The target was a transposase IS204/IS1001/IS1096/IS1165 zinc-finger domain-containing protein from an Acidimicrobiaceae bacterium, possibly a single domain of it: MCERLVGLGDVEVLGVDDEAGAPLRVHIRRRAPRPGCVGCGGALWSDGERVVELVDLPVFGRPALLVWHKRRWRCGDCDCAAGTVTEQDPQIAPERERLTTRAGRWATRQSGRGRPHDDIAAELGCSWHPVNVSVLTFPHD

The starting binder was a 115-residue nanobody: QVQLQESGGGLVQAGGSLRLSCAASGSDDDDLGMTWYRQAPGKQREWVATMLSGGMPMYASSVEGRFTLSRDNAKNTVYLQMNSLKPEDTAVYYCNLPHNYRYYWGQGTQVTVSS

The predicted pose of the binder on its target:
């Protein structure tokens, strides 16, 4: 399991779902301390979690999902116009992407070698559409 | 917290169709990921399909091409359209959230496919 965490930054594994026939699901939480409010610098209050599933690199040919338990916060300052704030970490995944950063970089390298996006998506266990979006996000080498 | 209710099961002849519903209540997040599982008597629970948050579906190979996920955000409901049903699809179908992998399963909805 530690080898699967290489490139994800400082994360804690909460558990693994290993259901037969399903993608392998690795549940994670980021270890970083609570941030301050980016709008006013004030304290943030816990506002639950947003759980997202991200397409990650396969494990021995089996599709894998990173299940990220993203922390959510609400600013406690009455003058701040912020709503809820959801944890972000580009080392884990870019905003609004469905692939992890490491899976997206891998997919971009495959695309740069001339592989069709359908073949790349089939190896990841997902549709080609998120692969197209991810390839546009990362620089081509 | 978030409560899920499965519905839409029933008895159908092979080759027929059913649409299952998974209605969520008690959540502010109208883009929740959701997974369908099924369990036939005497068998282990089997993954069927996952709707990732953001609307990307994934399917087990045994159902790909026959089953289709869709979402109605206004009703906070995910649907599993099951076409070309086979007797092997007979099972209790459950929906679950990504973070509930170790917690309660509801009663599910029975799907029975006759020859």
């Amino acid at each position: 399991m530690c080898e699967r965490l290489v490139g994800l930054g400082d994360v804690e594994v909460l558990g693994v779902d290993d259901e037969a026939g399903a993608p392998l699901r690795v549940h994670i939480r980021r270890r970083a301390p609570r941030p301050g409010c980016v709008g006013c610098g004030g304290a943030l209050w816990s506002d639950g979690e947003r759980v997202v599933e991200l397409v990650d690199l396969p494990v021995f040919g089996r599709p894998a999902l990173l299940v990220w338990h993203k922390r959510r916060w609400r600013c406690g300052d009455c003058d701040c116009a912020a709503g809820t704030v959801t944890e972000q970490d580009p080392q884990i995944a870019p905003e609004r992407e469905r692939l992890t950063t490491r899976a997206g970089r891998w997919a971009t390298r495959q695309s740069g070698r001339g592989r069709p996006h359908d073949d790349i998506a089939a190896e990841l266990g997902c549709s080609w559409h998120p692969v197209n979006v991810s390839v546009l996000t990362f620089p081509h080498d | 917290q978030v409560q899920l209710q499965e519905s839409g099961g029933g008895l159908v002849q092979a080759g027929g169709s059913l649409r299952l519903s998974c209605a969520a209540s008690g959540s502010d997040d109208d883009d929740l990921g959701m997974t369908w599982y099924r369990q036939a008597p005497g068998k282990q629970r089997e993954w069927v399909a996952t709707m990732l948050s953001g609307g990307m579906p994934m399917y087990a190979s045994s159902v790909e091409g026959r089953f289709t996920l869709s979402r109605d955000n206004a009703k906070n409901t995910v649907y599993l359209q099951m076409n070309s049903l086979k007797p092997e699809d007979t099972a209790v179908y459950y929906c679950n959230l990504p973070h509930n992998y170790r917690y309660y399963w509801g009663q599910g909805t029975q799907v029975t496919v006759s020859s």

The site spanned target strands bearing R25, H27, R50, V51, E53 and L65, along with loops around E19 to P23, R98 and G125 to S127. The nanobody's CDR1 met the arginines R25 and R50, its CDR2 offered mostly hydrophobic side chains, and its CDR3 lay against target H27, V51 and E53. Its framework residues Y37 and W47 covered the target's E19 to P23 loop. Numbering here is sequential along each chain and follows no antibody scheme.

All structures and effects were predicted by computer, with no experimental confirmation. Each variant carried one swap in the binder and was compared with the reference, the best design up to that point.

Introducing P57T into CDR2 increased the predicted affinity. Proline had made no steady contact, whereas threonine brushed target C126 and S127, and binder Y37 lost its contact with target E19. Such light contacts explain little, but replacing proline frees the backbone and restores an amide hydrogen, which may have let the loop settle. This variant became the reference.

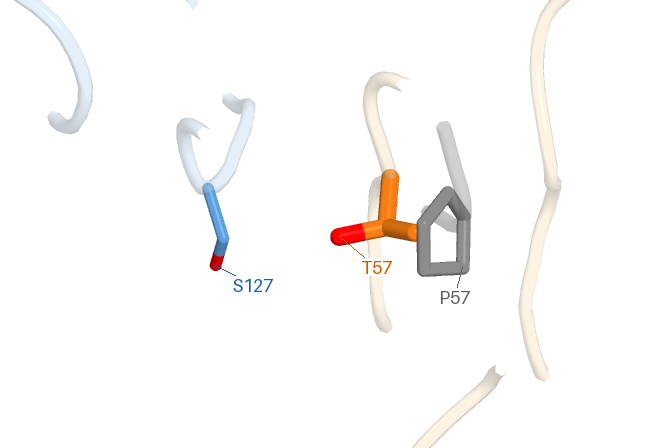
P57T beside target S127, with the old side chain in gray, the new one in orange and target residues in blue. The close-ups each come from a single predicted structure, whose polar contacts are dashed; a bond that most other predictions lack is treated as absent in the text.

Relative to the reference, T50V in CDR2 made a poorer binder in the prediction. Threonine had formed a hydrogen bond with target R25, while valine only grazed R25 and E53. The two side chains are nearly the same shape, so the missing hydroxyl was the likely cause.

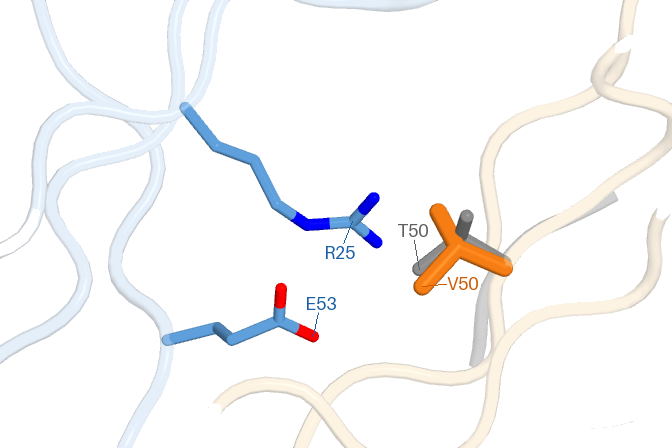
T50V with target R25 and E53.

In models of the complex, the CDR3 variant Y103I bound far less favorably. Tyrosine had only skimmed target D17 and E19, yet with isoleucine no reliable arrangement of the two proteins emerged. Those faint contacts do not account for so large a loss, though a branched, nonpolar side chain may have suited the acidic surroundings or the loop's shape poorly.

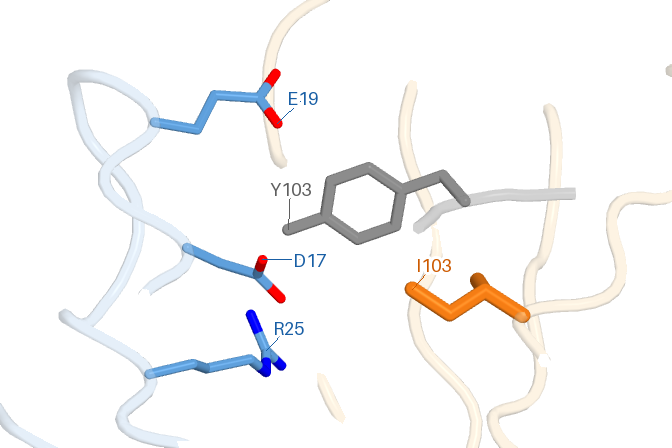
Y103I laid onto the earlier design's pose, near target D17, E19 and R25.

Following L52K in CDR2, predicted binding was sharply reduced. Leucine had rested against target E53 and L65, and the lysine variant could not be placed with confidence. Although lysine can pair with glutamate, a long, charged side chain probably could not be accommodated here.

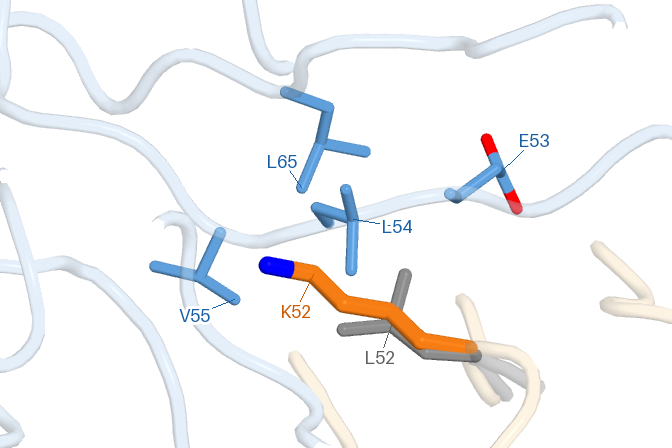
L52K laid onto the earlier design's pose, among target E53, L54, V55 and L65.

The model suggested that Y103H left affinity about where it was. Histidine lay against target D17 and hydrogen-bonded to it, and binder Y37 gained contact with target E19, A20 and A22. In exchange, binder D29 lost its salt bridge to target R50, and binder T35 and T50 lost their hydrogen bonds to target R25. Gains and losses apparently cancelled, and the swap was not kept. Set beside isoleucine, this suggested that position 103 prefers a ring with a polar group.

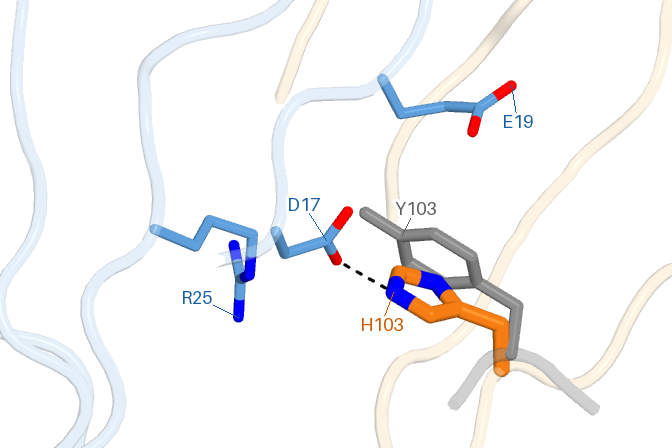
Y103H with target D17, E19 and R25.

The L52R swap seemed to hurt predicted binding badly. In place of leucine's contacts with target E53 and L65, there was no dependable model of the complex. Arginine repeated the lysine result, so the nearby glutamate evidently did not make room for a long cation.

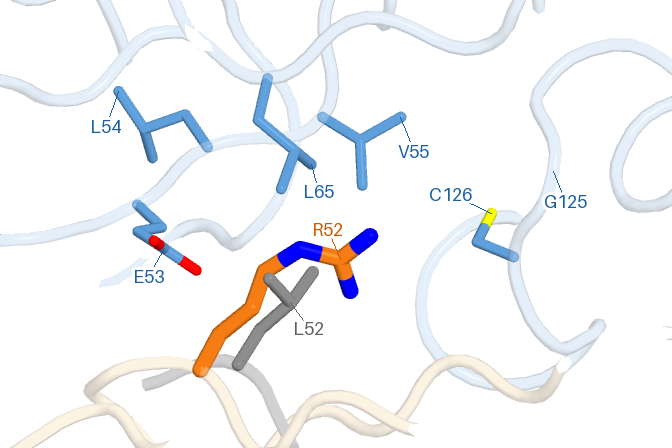
L52R with target E53, L54, V55, L65, G125 and C126.

Introducing L52A raised the computed affinity. Alanine kept the contact with target E53 and gave up the one with L65. Next door, binder S53 gained hydrogen bonds to the backbone of target E53, including a backbone-to-backbone bond, and binder D29 settled against target R50. The smaller side chain probably let CDR2 come close enough to pair with the target strand. The reference now carried L52A/P57T.

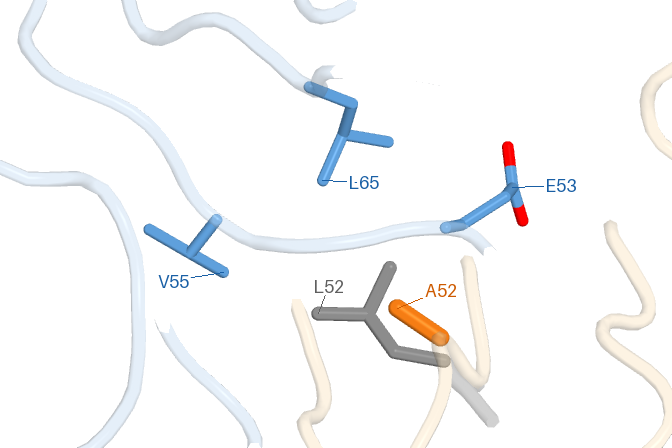
L52A with target E53, V55 and L65.

Compared with that reference, G54Q in CDR2 gave a better predicted binder. Glycine had offered only a backbone hydrogen bond to target R98. Glutamine kept it and laid its side chain along target R96, E97 and R98, where a long, neutral, polar group plausibly suited the mixed charges. Binder Y37 gained contact with target A20 and binder W47 formed a backbone hydrogen bond with it, although binder T50 lost its bond to target R25. The reference became L52A/G54Q/P57T.

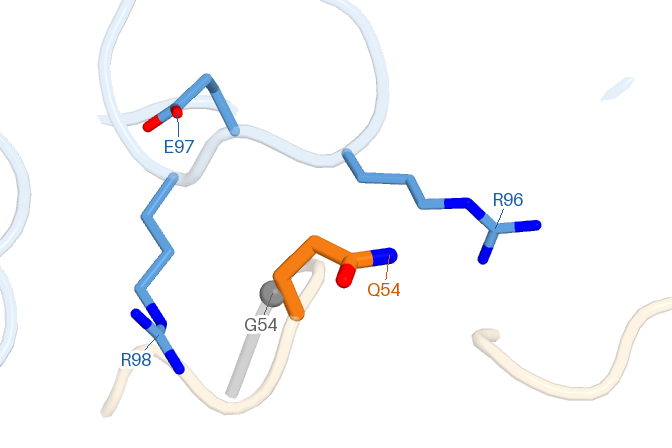
G54Q with target R96, E97 and R98.

In the modelled complex, the CDR1 variant G33S bound about as favorably as the reference. Serine made fuller contact with target E53 than glycine had. Binder D28 gained a salt bridge to target R50, T50 recovered its bond to target R25, and P98 met target V51. However, binder Y37 and W47 lost their contacts with target A20, and Y101 left target H27. The interface appeared to have shifted without improving, so glycine stayed.

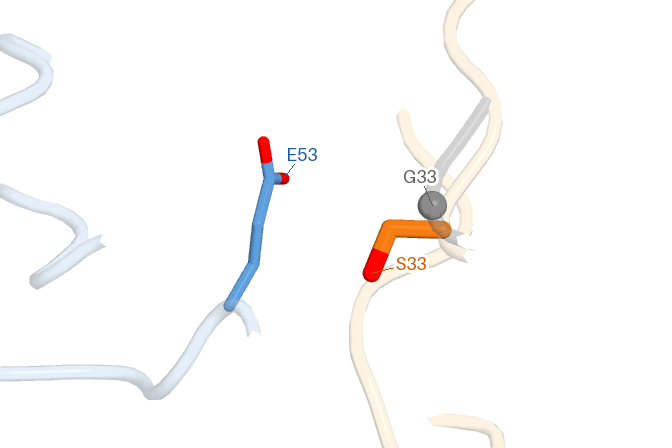
G33S beside target E53.

After T57W, predicted binding fell steeply. Threonine had lightly touched target G125, C126 and S127, whereas tryptophan yielded no trustworthy complex. Position 57 had accepted both proline and threonine, so the large indole was probably too bulky for a place beside this loop.

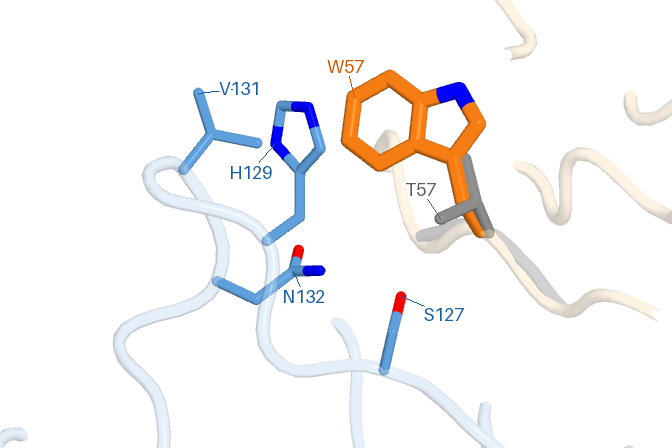
T57W with target S127, H129, V131 and N132.

According to the model, Q54N left affinity far lower than before. Asparagine hydrogen-bonded to the backbone of target E53 and R98 but lost glutamine's broad contact with R96 to R98. Binder S53 gained a backbone hydrogen bond to target E53 and Y101 engaged target H69, while binder D28 and D29 lost their salt bridges to target R72 and R50. Since glycine had been workable here, lost reach may not be the whole story. The shorter amide may have drawn the binder into a poorer position.

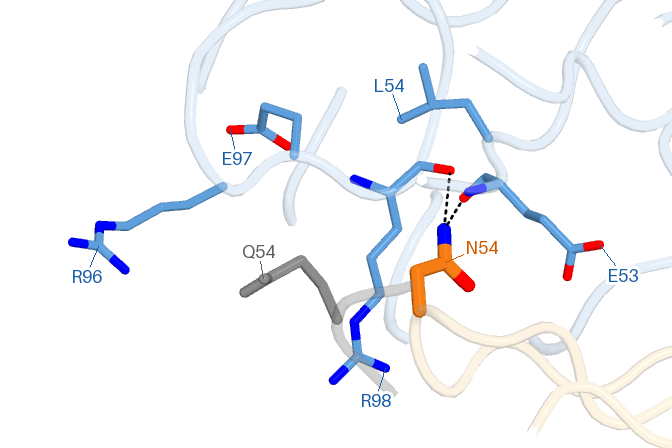
Q54N with target E53, L54, R96, E97 and R98.

The A52F swap appeared very harmful to predicted binding. Alanine had fitted against target E53, but with phenylalanine the model found no convincing placement. An uncharged residue had now fared as poorly as lysine and arginine, which pointed to bulk as a shared problem.

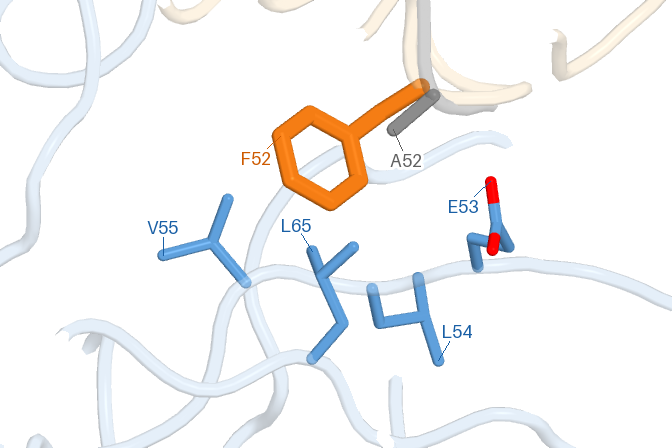
A52F laid onto the earlier design's pose, among target E53, L54, V55 and L65.

Putting M56A into CDR2 decreased the expected affinity. Methionine had nestled among target V55, R98, C126 and P130, while alanine only grazed V55, R98 and P130. Binder Q54 gained contact with target V52, but binder S53 traded its backbone pairing with target E53 for another hydrogen bond, and D28 lost its salt bridge to target R72. Trimming this side chain probably left a largely hydrophobic hollow unfilled.

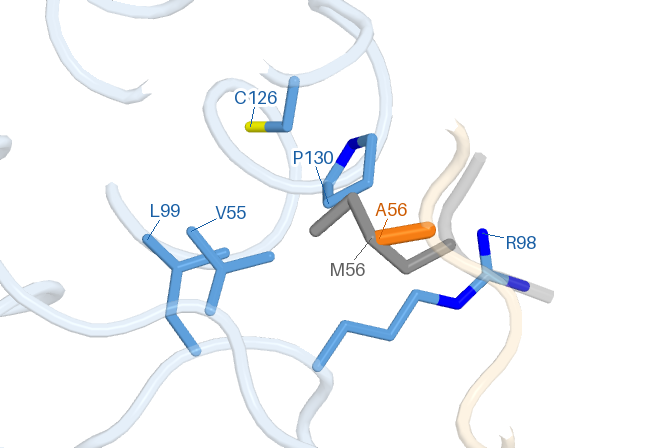
M56A with target V55, R98, L99, C126 and P130.

Against the reference, D29N in CDR1 made a weaker predicted binder. Asparagine still lay against target R50 and added a hydrogen bond to the backbone of target V51, but it could not form aspartate's salt bridge with R50. Because the two residues are nearly identical in size, the comparison suggested that the charge mattered.

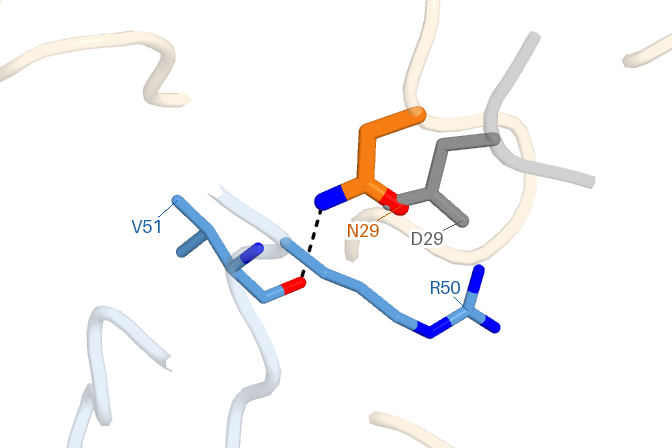
D29N with target R50 and V51.

In the computed complex, the CDR2 variant S53L bound less favorably. Leucine leaned on target V51 and E53 and made a backbone hydrogen bond to E53, but serine's bonds to the backbone of that residue were gone. Binder Q54 picked up contacts with target V52 and E53, while binder D28 and D29 lost their salt bridges. Added hydrophobic contact apparently did not repay the loss of a close, polar fit to the strand.

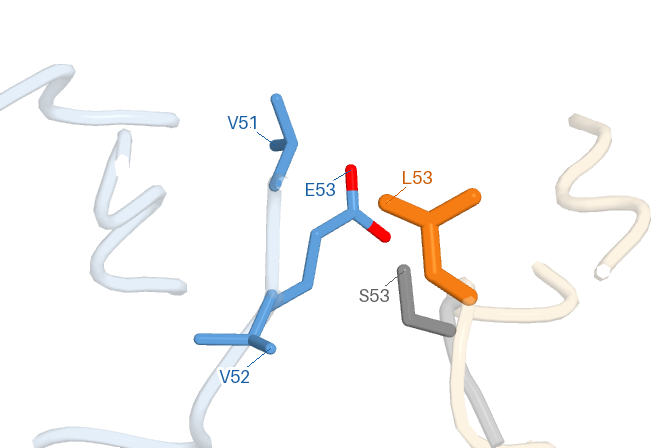
S53L with target V51, V52 and E53, the old binder laid onto the new pose.

With A52P, predicted binding was greatly reduced. Alanine's contact with target E53 gave way to a complex too uncertain to interpret. Proline is compact, so bulk alone could not explain every result at this position. Its ring restricts the backbone and may have prevented the shape that let binder S53 pair with the target.

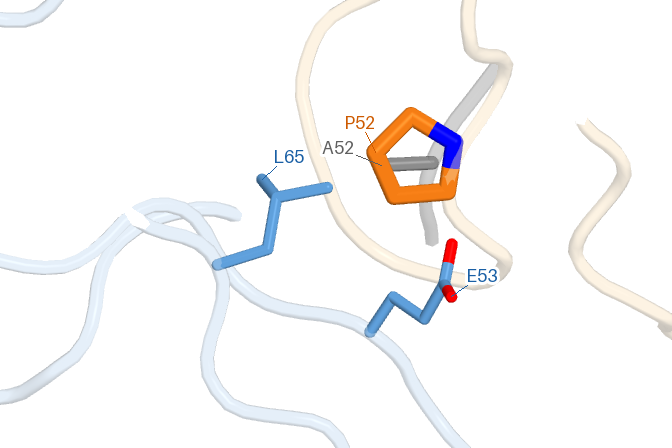
A52P with target E53 and L65.

The model indicated that M58V in CDR2 left affinity much lower. Methionine had reached target P23, L65, G125 and C126, and the valine variant had no well-defined position on the target. Valine is also hydrophobic, but it is short and branched and probably could not span these separate parts of the surface.

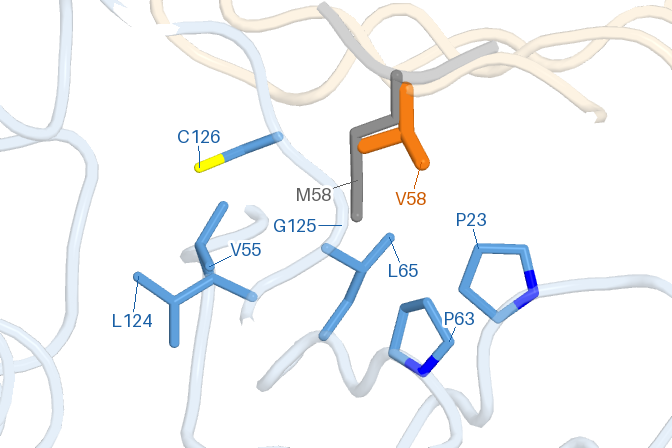
M58V with target P23, V55, P63, L65, L124, G125 and C126.

The CDR1 swap T35D seemed to hurt binding in the prediction. Threonine's hydrogen bond to target R25 became a salt bridge, but binder D28 lost its salt bridge to target R72, D29 eased away from target R50, and Q54 lost contact with target E97. The new ion pair may not have covered the cost of burying a charge and disturbing other contacts.

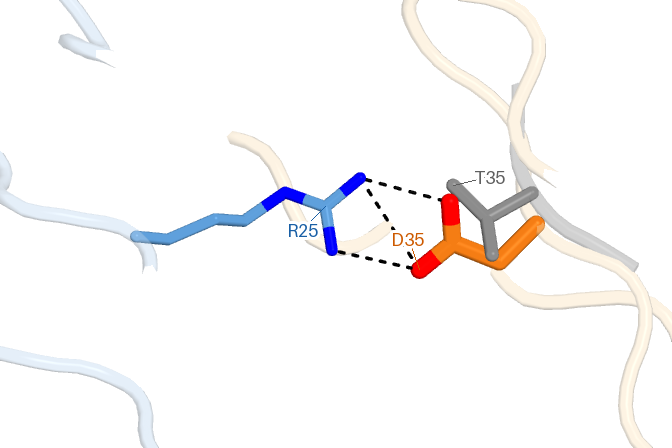
T35D beside target R25.

The best design overall was L52A/G54Q/P57T, predicted to bind far better than the start, with a moderately confident interface: QVQLQESGGGLVQAGGSLRLSCAASGSDDDDLGMTWYRQAPGKQREWVATMASQGMTMYASSVEGRFTLSRDNAKNTVYLQMNSLKPEDTAVYYCNLPHNYRYYWGQGTQVTVSS

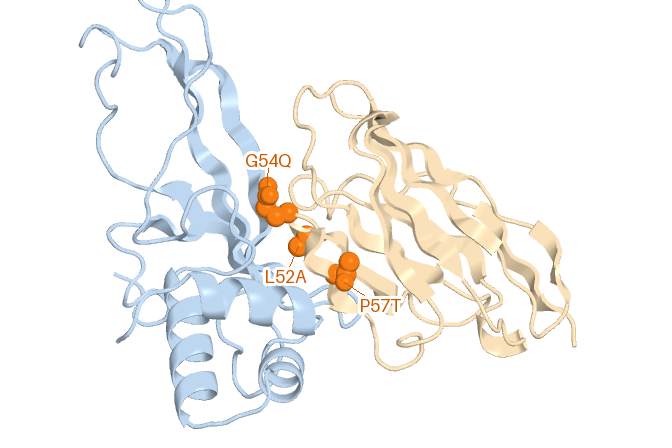
The whole final complex, with the target in pale blue, the binder in pale orange and the side chains that differ from the start as orange spheres.

Taken together, the predictions favored a CDR2 fitted closely to the target strand at E53. That meant alanine at binder position 52, serine at 53 for hydrogen bonds to the target backbone, and glutamine at 54 to lie along target R96 to R98. They favored long, flexible hydrophobic side chains at 56 and 58, where methionines covered the surface around target P23, V55, L65, C126 and P130, with a modest threonine between them at 57.

Around this core, the models preferred a negative charge at binder position 29 facing target R50, neutral threonines at 35 and 50 near target R25, and tyrosine or histidine at 103. Framework Y37, R45, W47 and W105 contacted the target's E19 to P23 loop in the final model, although no swap tested them. The predictions argued against large side chains or proline at 52, leucine at 53, asparagine at 54, tryptophan at 57, shorter residues at 56 and 58, isoleucine at 103, and aspartate at 35, even with an arginine there to pair with it.